Side-chain swaps in an antibody Fv against a MoaD/ThiS family protein

The target was a MoaD/ThiS family protein from a Deltaproteobacteria bacterium: MWRSSWPTMTRSRKVKVKIKFFAGLRKFSPDGDGFGELSIEDDSTVADILKALKVPPEKPSIILINGVHGDRDSSINDGDTISVFPPVAGG

The starting Fv, numbered sequentially along each chain, was: VH: QVQLQESGPGLVAPSQSLSITCTVSGFSLTSSNINWVRQPPGKGLEWLGMIIIGGRTYYNSALKSRLSISKDNSKSQVFLKMNSLHTDDTARYYCARMDVKDEMYWGQGTTLTVSS VL: DIVLTQSPASLSASVGETVTITCRASGNIVIPLAWYQQKQGKSPQLLVYYTNNLADGVPSRFSGSGSGTQYSLKINSLQPDDFGSYYCQHQLKVPYTFGGGTKLEIK

In silico complex, binder last:
């Protein structure tokens, strides 16, 4: 009898997000090409993703989630695409 | 071999509603976003909206009040609905897969004519 | 919304010539930009993504470049198969708008 057939309360769920880094931030992507997928806890924020990828906190300036303005405190949903840009001139 | 096929009514009267189905194969709707784009005869491309992997939708603000996008992952289908049609909505309608690198793979499109 | 202004709107050229098509973005935002080719009666086909990356199977005579608000598609040594319409598209923020298009015709 397999006891794992009982409902088990999990502490957290993983979600998959797509990440895009632009300009000089491209090196922080998982493969260094500016793109990637990341599994992270479902209660994560953009800041948590940036920390996991070791992005210096001062480098990002513009954050978009699915093409809509976001910020470091924005929540993450499964299948979200996060776009991260450095400071831009005249901005 | 990624494929997207649009299927729609072809001809619709003004003030009625449009419903177009995009059937996909060669990839899963759980791994890719789907965009909708239209092109009026002899004119350019207009982005209509998208549905992302998790089911959230985003729309062109000029058309938002009339558009609805939904999907059924198990049937590999994405649906575009547009209400209150007028002749300016005459166009070829495309669905397109957007992968992680923003490469878009287009269906063949289906023509909608809005005419009485 | 970000407006993309393509120029020229139409262009006549001969096989073997080199042409350049431009796409100017409104404002001063750095944008990810794609280029598409559309033959008469066909769906658009991706040529370039992310400003300067060629899509799989696209000949190396195509190249994309640009930054900031100015972007270009260059086609070296035009071939008969290259005639058609070309569109730029940004993928920075919704709506993911397209340029007005450039029709490339044989001279």
């Amino acid at each position: 009898m397999w006891r794992s057939s009982w409902p088990t309360m999990t502490r957290s769920r993983k979600v998959k997000v797509k990440i895009k880094f632009f300009a000089g931030l491209r090196k922080f992507s998982p493969d260094g090409d500016g793109f990637g997928e990341l599994s992270i806890e479902d209660d994560s924020t953009v800041a948590d993703i940036l920390k996991a990828l070791k992005v210096p906190p001062e480098k990002p300036s513009i954050i978009l989630i699915n093409g809509v303005h976001g910020d470091r405190d924005s929540s993450i949903n499964d299948g979200d695409t996060i776009s991260v840009f450095p400071p831009v001139a005249g901005g | 071999q990624v494929q997207l096929q649009e299927s729609g009514p072809g001809l619709v009267a003004p003030s009625q509603s449009l419903s177009i189905t995009c059937t996909v194969s060669g990839f899963s709707l759980t791994s890719s976003n789907i965009n909708w784009v239209r092109q009026p005869p002899g004119k350019g491309l207009e982005w209509l909206g998208m549905i992302i992997i998790g089911g959230r939708t985003y729309y062109n603000s000029a058309l938002k009040s009339r558009l609805s996008i939904s999907k059924d992952n198990s049937k590999s289908q994405v649906f575009l609905k547009m209400n209150s049609l007028h002749t300016d909505d005459t166009a070829r309608y495309y669905c397109a897969r957007m992968d992680v690198k923003d490469e878009m793979y287009w269906g063949q499109g289906t023509t909608l004519t809005v005419s009485s | 919304d970000i407006v993309l202004t393509q120029s020229p709107a139409s262009l006549s050229a001969s096989v073997g010539e080199t042409v350049t098509i431009t796409c100017r973005a409104s404002g001063n935002i750095v944008i990810p930009l794609a280029w598409y080719q559309q033959k008469q009666g066909k769906s658009p086909q991706l040529l370039v993504y992310y400003t300067n990356n060629l899509a799989d199977g696209v000949p190396s005579r195509f190249s994309g470049s640009g930054s900031g608000t100015q972007y270009s598609l260059k086609i070296n040594s035009l071939q008969p198969d290259d005639f058609g319409s070309y569109y730029c598209q940004h993928q920075l923020k919704v709506p993911y708008t397209f340029g007005g298009g450039t029709k490339l015709e044989i001279k």

The structures and effects described here are all model predictions, and none was tested in an experiment.

The first mutant, combining heavy-chain Y58->Q with light-chain P32->Y, lost predicted affinity. In the starting design, heavy-chain Y58 in CDR-H2 hydrogen-bonded to target N66 and lay against both N66 and V68, while light-chain P32 in CDR-L1 rested on target F22 and F85. The mutant could not be placed reliably, so there were no new contacts to read. Glutamine lacks the broad face of a tyrosine ring, and tyrosine may have been too large for the proline's space, but either swap could have been responsible. The starting design remained the template.

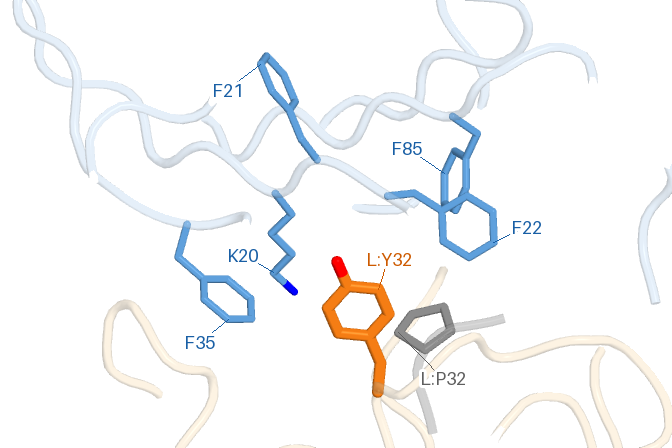
Light-chain P32->Y near target F22, F35 and F85, with the old side chain in gray, the new one in orange and target residues in blue. Dashes in these pictures mark polar contacts in a single prediction; a bond that most other predictions lack is treated as absent in the text.

Against the target, light-chain K93->I made for a far better binder in the prediction. The lysine, in CDR-L3, had leaned only on target G67, whereas the isoleucine reached target L64 and H69. A branched hydrocarbon can cover a leucine and the side of a histidine ring without the cost of pulling a charge out of water, which probably explained the gain. This mutant became the template.

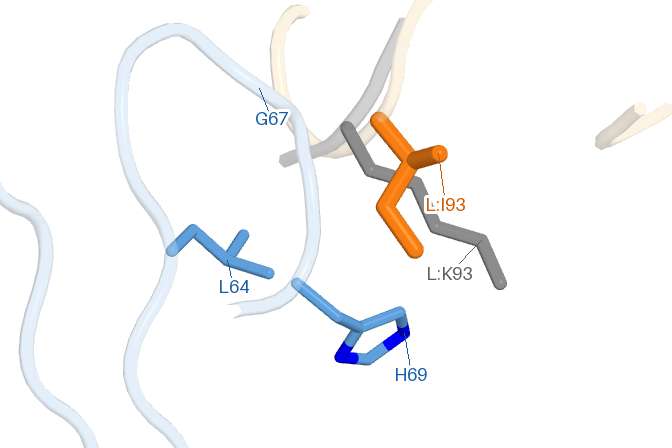
Light-chain K93->I beside target L64, G67 and H69.

The computed verdict on heavy-chain N33->D with light-chain I93->Q was greatly reduced binding. Heavy-chain N33, in CDR-H1, had made no lasting contact with the target, but light-chain I93 had been lying against target L64 and H69. No dependable structure of the complex emerged. Putting a polar amide on that largely nonpolar spot was a plausible cause, although the new negative charge on the heavy chain could also have contributed. Both swaps were dropped.

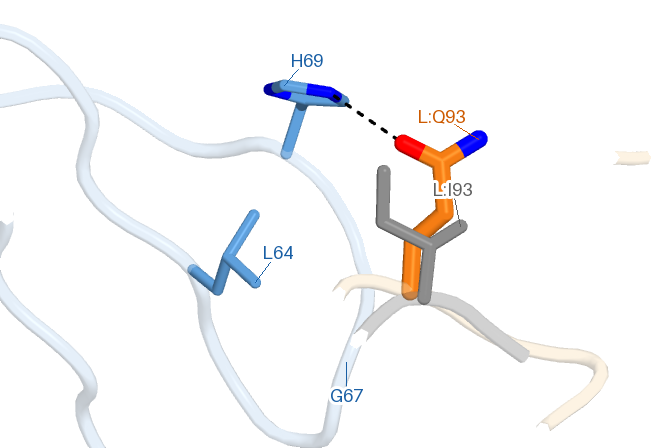
Light-chain I93->Q with target L64, G67 and H69.

The mutant carrying heavy-chain Y58->V and light-chain V94->Y lost a great deal of predicted affinity. Both positions faced the same target loop: heavy-chain Y58 engaged target N66 and V68, and light-chain V94 sat against target G67, with a hydrogen bond joining their backbones. The model found no convincing binding position for the mutant. Valine could not supply the tyrosine's hydroxyl or its reach, and a large ring at light-chain 94 may have hindered the close approach that a backbone hydrogen bond requires. The template was kept.

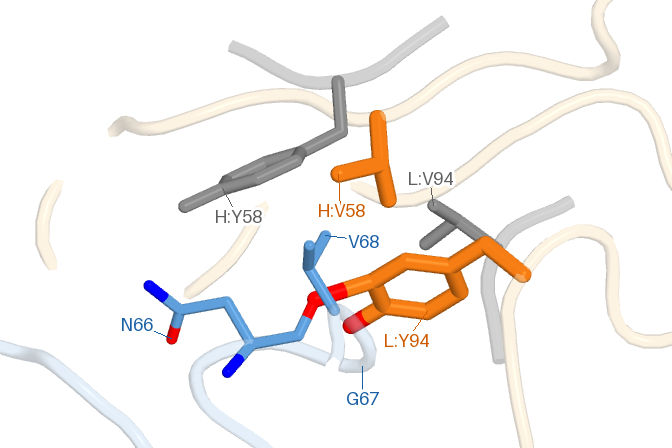
Light-chain V94->Y and heavy-chain Y58->V around target N66, G67 and V68.

Light-chain Y50->S together with light-chain I93->V made for an essentially unchanged binder in the model. The tyrosine, in CDR-L2, had lain against target F22 and F35, and the serine made no persistent contact. The valine held on to target L64 but no longer reached H69. The lost contacts did not explain the level result, which suggested that the aromatic contact from light-chain 50 mattered less than it appeared to. With no gain, neither swap was carried forward.

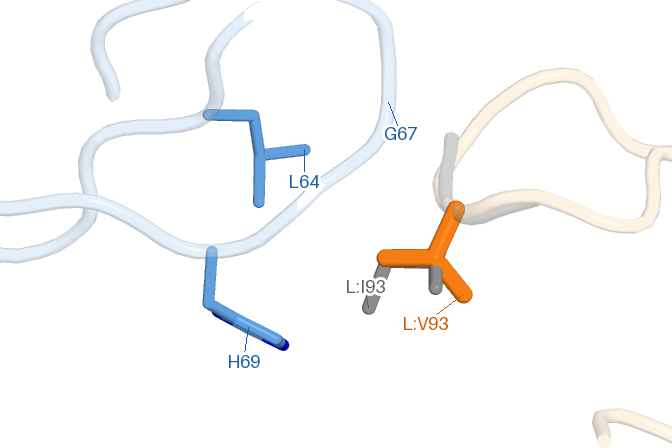
Light-chain I93->V next to target L64, G67 and H69.

For heavy-chain Y58->H with heavy-chain V100->I, the verdict was sharply reduced predicted binding. In the template, heavy-chain V100 in CDR-H3 touched target K18, and heavy-chain Y58 held target N66 and V68. The placement of the mutant was too uncertain to interpret. Histidine is aromatic and can form hydrogen bonds, but it is shorter and more polar than tyrosine and may not have spanned the same gap. This pair alone could not assign the loss to either swap, and the template stayed as it was.

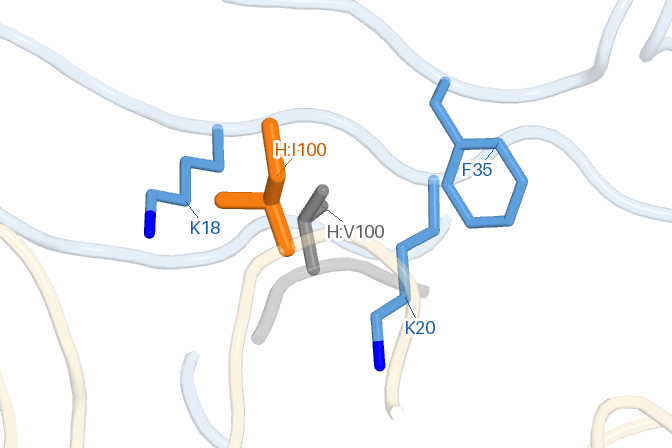
Heavy-chain V100->I, with the mutant laid onto the earlier design's pose, near target K18, K20 and F35.

The mutant pairing heavy-chain V100->I with light-chain L92->F gained predicted affinity. Where the valine had touched only target K18, the isoleucine lay against target K18, K20 and F35 and made a backbone hydrogen bond to K20. In CDR-L3, the phenylalanine kept the leucine's contacts with target L64 and F85 and added I62. Elsewhere, heavy-chain I53 picked up target K18, and light-chain P32 was again in contact with target F85.

Both larger side chains seemed to fill available nonpolar space, bearing in mind that a lysine's stem is itself hydrocarbon, though the credit could not be divided between them. Since isoleucine at heavy-chain 100 was accommodated here, Y58->H became the likelier cause of the preceding loss. Both swaps entered the template.

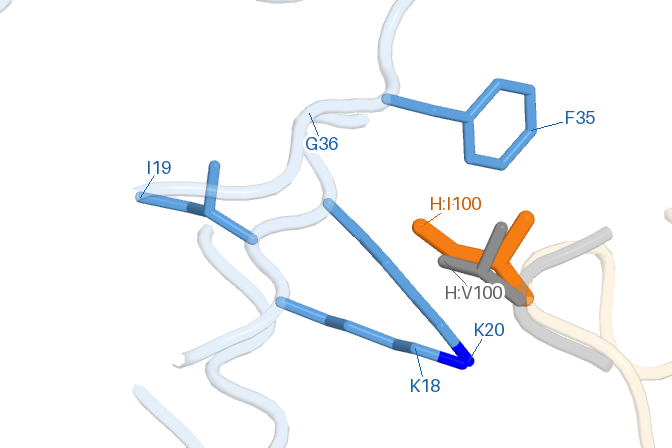
Heavy-chain V100->I among target K18, I19, K20, F35 and G36.

Heavy-chain S31->F with heavy-chain D102->R made for a far worse predicted binder. Position 31, in CDR-H1, hydrogen-bonded through its backbone to target K18 both before and after the swap, and the ring added no contact. Heavy-chain D102, in CDR-H3, had formed a salt bridge with target K20, whereas the arginine settled on nothing. Reversing the charge opposite a lysine was the more obvious explanation, although it was not tested alone. Neither swap was kept.

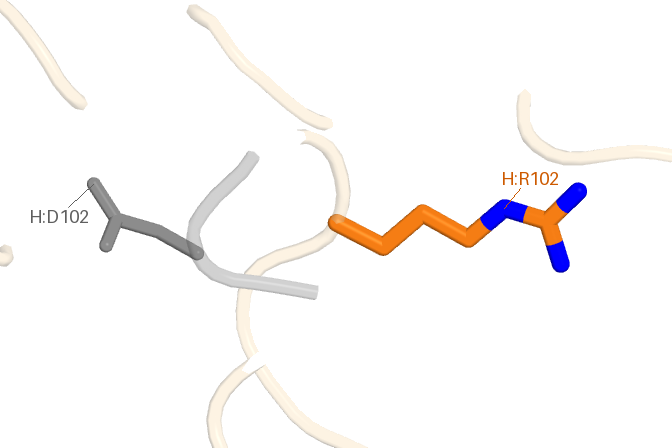
Heavy-chain D102->R, with the old binder laid onto the new pose and no target residue close enough to be drawn.

The model's verdict on heavy-chain G54->S with light-chain I93->K was reduced binding. The glycine, in CDR-H2, had grazed target D78 and G79, and the serine grazed only D78, while neighboring heavy-chain I53 lost its contact with target K18. The restored lysine merely brushed target L64, G67 and H69, where isoleucine had fitted closely against L64 and H69. That agreed with the earlier single swap at light-chain 93, though a disturbance of CDR-H2 may have added to the loss. The template was retained.

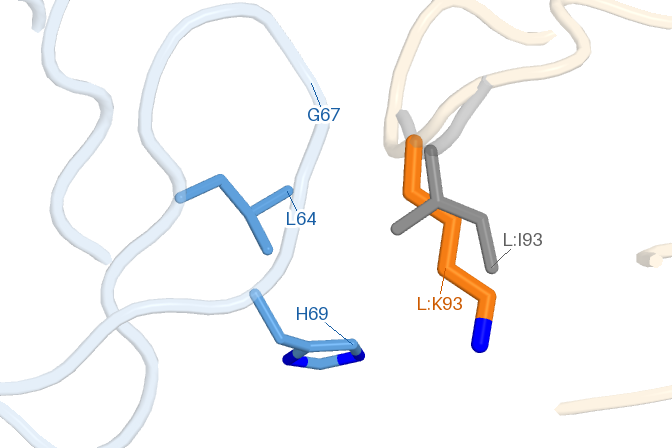
Light-chain I93->K alongside target L64, G67 and H69.

The mutant with heavy-chain I52->S and heavy-chain Y58->D lost much of its predicted affinity. These CDR-H2 residues had both enclosed target N66, with the tyrosine also hydrogen-bonding to it and covering target V68. The mutant gave no trustworthy complex. Two small polar side chains would presumably have left that loop poorly covered, and an aspartate is an unfavorable neighbor for a valine. The swaps were discarded.

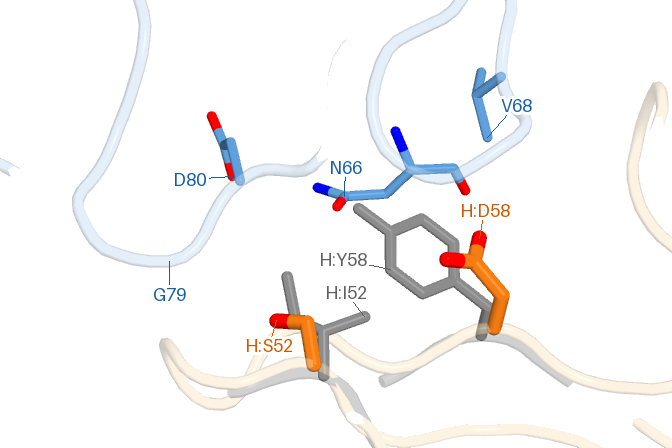
Heavy-chain Y58->D and I52->S near target N66, V68, G79 and D80.

Light-chain V94->D with light-chain Y96->I made for a much worse binder by prediction. The valine had sat against target G67 and shared a backbone hydrogen bond with it, while the tyrosine, also in CDR-L3, had only skimmed target N66 and G67. Again the Fv could not be positioned with any certainty. A carboxylate pressed against a glycine would have had little to compensate for its lost water, and removing the tyrosine ring might have changed how the loop was supported. The template did not change.

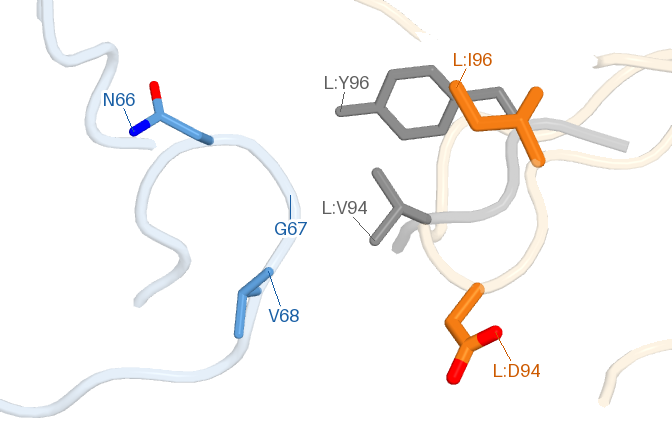
Light-chain V94->D and Y96->I, with the mutant laid onto the earlier design's pose, near target N66, G67 and V68.

The verdict on light-chain A55->E was roughly unchanged predicted binding. Neither alanine nor glutamate at this CDR-L2 position made a sustained contact, so the charge probably stayed in solvent. Contacts did appear in CDR-L1, between light-chain I29 and target V88 and between light-chain I31 and target F85, but they brought no clear benefit. The swap was not adopted.

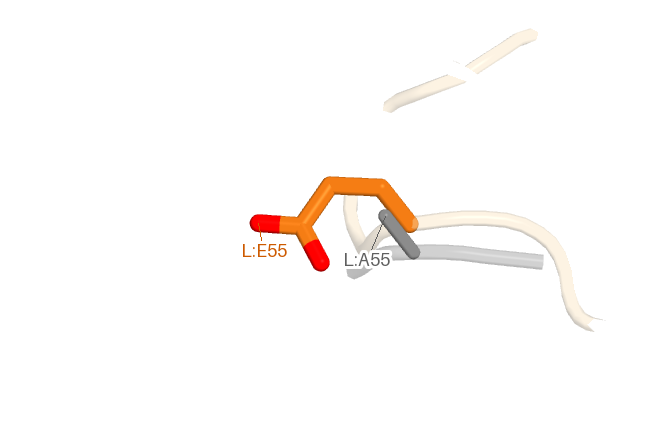
Light-chain A55->E, with no target residue close enough to be drawn.

The mutant bearing heavy-chain Y58->K and light-chain F92->W suffered a large loss of predicted affinity. The phenylalanine had nestled against target I62, L64 and F85, and the tyrosine against target N66 and V68. No reliable arrangement was found for the mutant. Tryptophan may have overfilled the site, but every earlier mutant lacking heavy-chain Y58 had also lost its defined placement, so this one said little about the size limit at light-chain 92. The template stood.

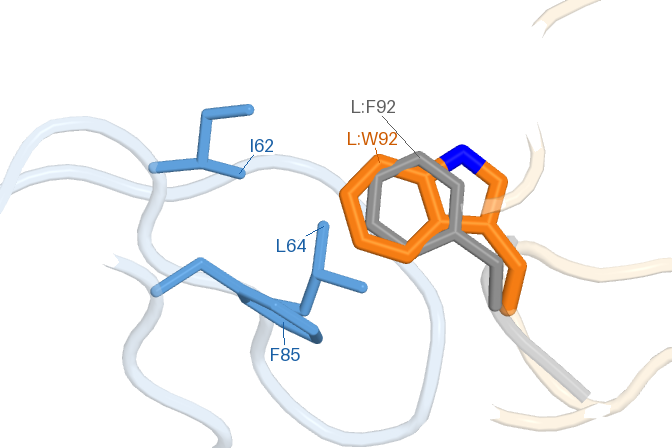
Light-chain F92->W by target I62, L64 and F85.

On its own, heavy-chain N33->D made for a worse predicted binder. Asparagine and aspartate alike only just reached target T81, so the contacts did not account for the drop. The side chains are nearly the same shape, and an unpaired charge at the interface may have been the cost. The loss was smaller than when this swap accompanied light-chain I93->Q, hinting that the glutamine had done harm too, although the templates differed. The asparagine was kept.

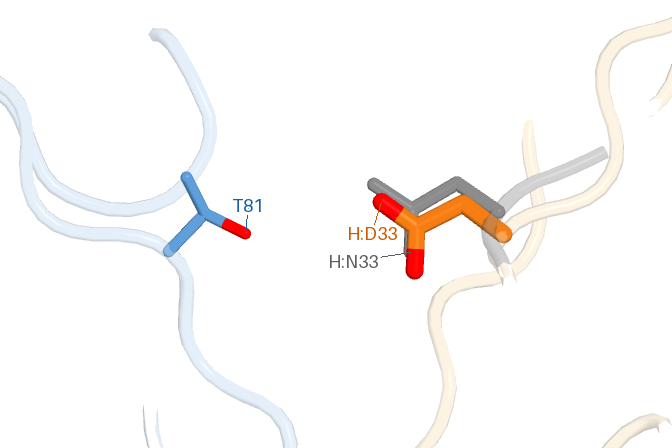
Heavy-chain N33->D near target T81.

The computed verdict on heavy-chain G54->P with light-chain Y50->P was reduced binding. The heavy-chain proline rested on target G79, which the glycine had only grazed, while the light-chain proline gave up the tyrosine's contacts with target F22 and F35. The heavy-chain side of the interface also shifted. Heavy-chain R56 gained a salt bridge to target D80, and heavy-chain D102 gained one to target K18 and lay closer against K20. However, heavy-chain S31 lost its backbone hydrogen bond to target K18, and heavy-chain I53 let go of target K18 and G79.

Because serine at light-chain 50 had been tolerated, the missing ring was unlikely to be the whole explanation. Proline's restriction of the backbone, in either loop, seemed a more likely cause. Neither swap was carried forward.

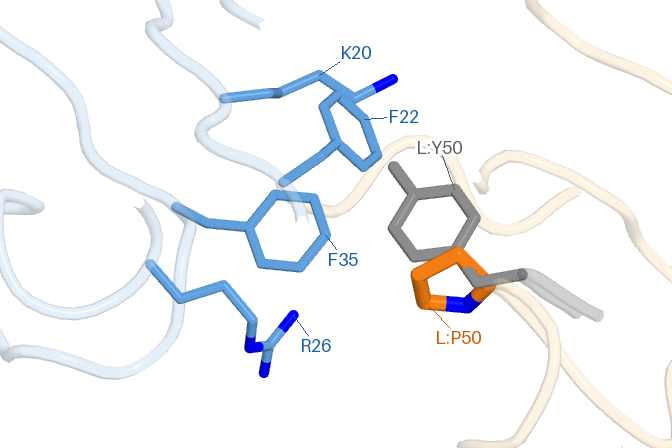
Light-chain Y50->P near target K20, F22, R26 and F35.

The mutant combining heavy-chain I53->T and light-chain I93->V kept about the same predicted affinity. Heavy-chain I53 had lain against target K18 and G79, and the threonine exchanged those contacts for a hydrogen bond to the backbone of G79. The valine this time touched both target L64 and H69, while light-chain P32 lost target F85. The hydrogen bond may have offset the lost nonpolar contact, and valine again looked an adequate substitute at light-chain 93. The template was left unchanged.

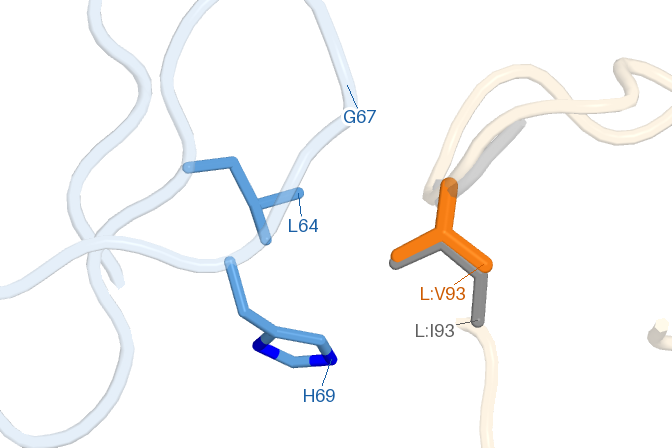
Light-chain I93->V with target L64, G67 and H69.

Light-chain P32->L with light-chain L33->V made for a better binder in the prediction. The leucine lay against target F22 and F85, just as the proline had, and light-chain 33 made no regular contact before or after. The identity of the partners therefore did not explain the gain. Leucine may have fitted the two rings more snugly, or the pair may have let CDR-L1 relax into a better shape. Both swaps were kept.

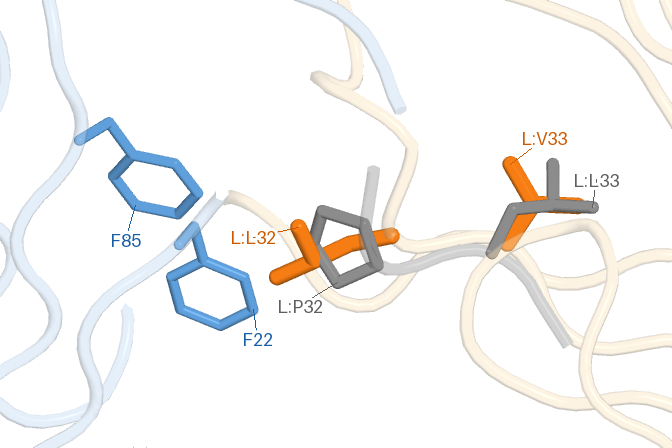
Light-chain P32->L and L33->V beside target F22 and F85.

That mutant was the best design of the run. It carried heavy-chain V100->I and light-chain P32->L, L33->V, L92->F and K93->I, had a confidently modelled interface, and was predicted to bind far better than the starting Fv.

Its sequence was: VH: QVQLQESGPGLVAPSQSLSITCTVSGFSLTSSNINWVRQPPGKGLEWLGMIIIGGRTYYNSALKSRLSISKDNSKSQVFLKMNSLHTDDTARYYCARMDIKDEMYWGQGTTLTVSS VL: DIVLTQSPASLSASVGETVTITCRASGNIVILVAWYQQKQGKSPQLLVYYTNNLADGVPSRFSGSGSGTQYSLKINSLQPDDFGSYYCQHQFIVPYTFGGGTKLEIK

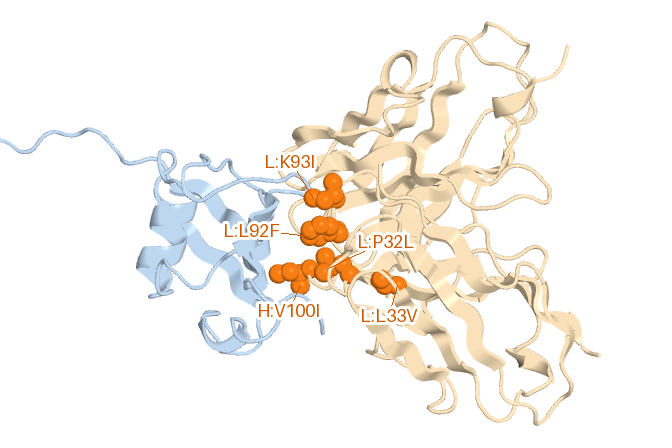
The whole final complex, with the target in pale blue, the binder in pale orange and the side chains that differ from the start as orange spheres.

Taken together, the predictions favored nonpolar side chains over the target's exposed hydrophobic surface. Isoleucine or valine suited light-chain 93, against target L64 and H69, and the isoleucine swap was the only one shown to help on its own. Phenylalanine at light-chain 92 against target I62, L64 and F85, leucine at light-chain 32 against target F22 and F85, and isoleucine at heavy-chain 100 against target K18, K20 and F35 each arrived as part of a favorable pair.

The predictions also favored preserving the grip on the target's N66 to V68 loop, through tyrosine at heavy-chain 58, isoleucine at heavy-chain 52 and valine at light-chain 94, and keeping aspartate at heavy-chain 102 opposite target K20. That evidence came from paired swaps and was most consistent for the tyrosine. Light-chain 50 and 55 and heavy-chain 53 appeared more forgiving. The models argued against lysine or glutamine at light-chain 93 and aspartate at heavy-chain 33 and, less directly, against a positive charge facing target K20, replacing the glycine at heavy-chain 54, or introducing prolines into the second CDR loops.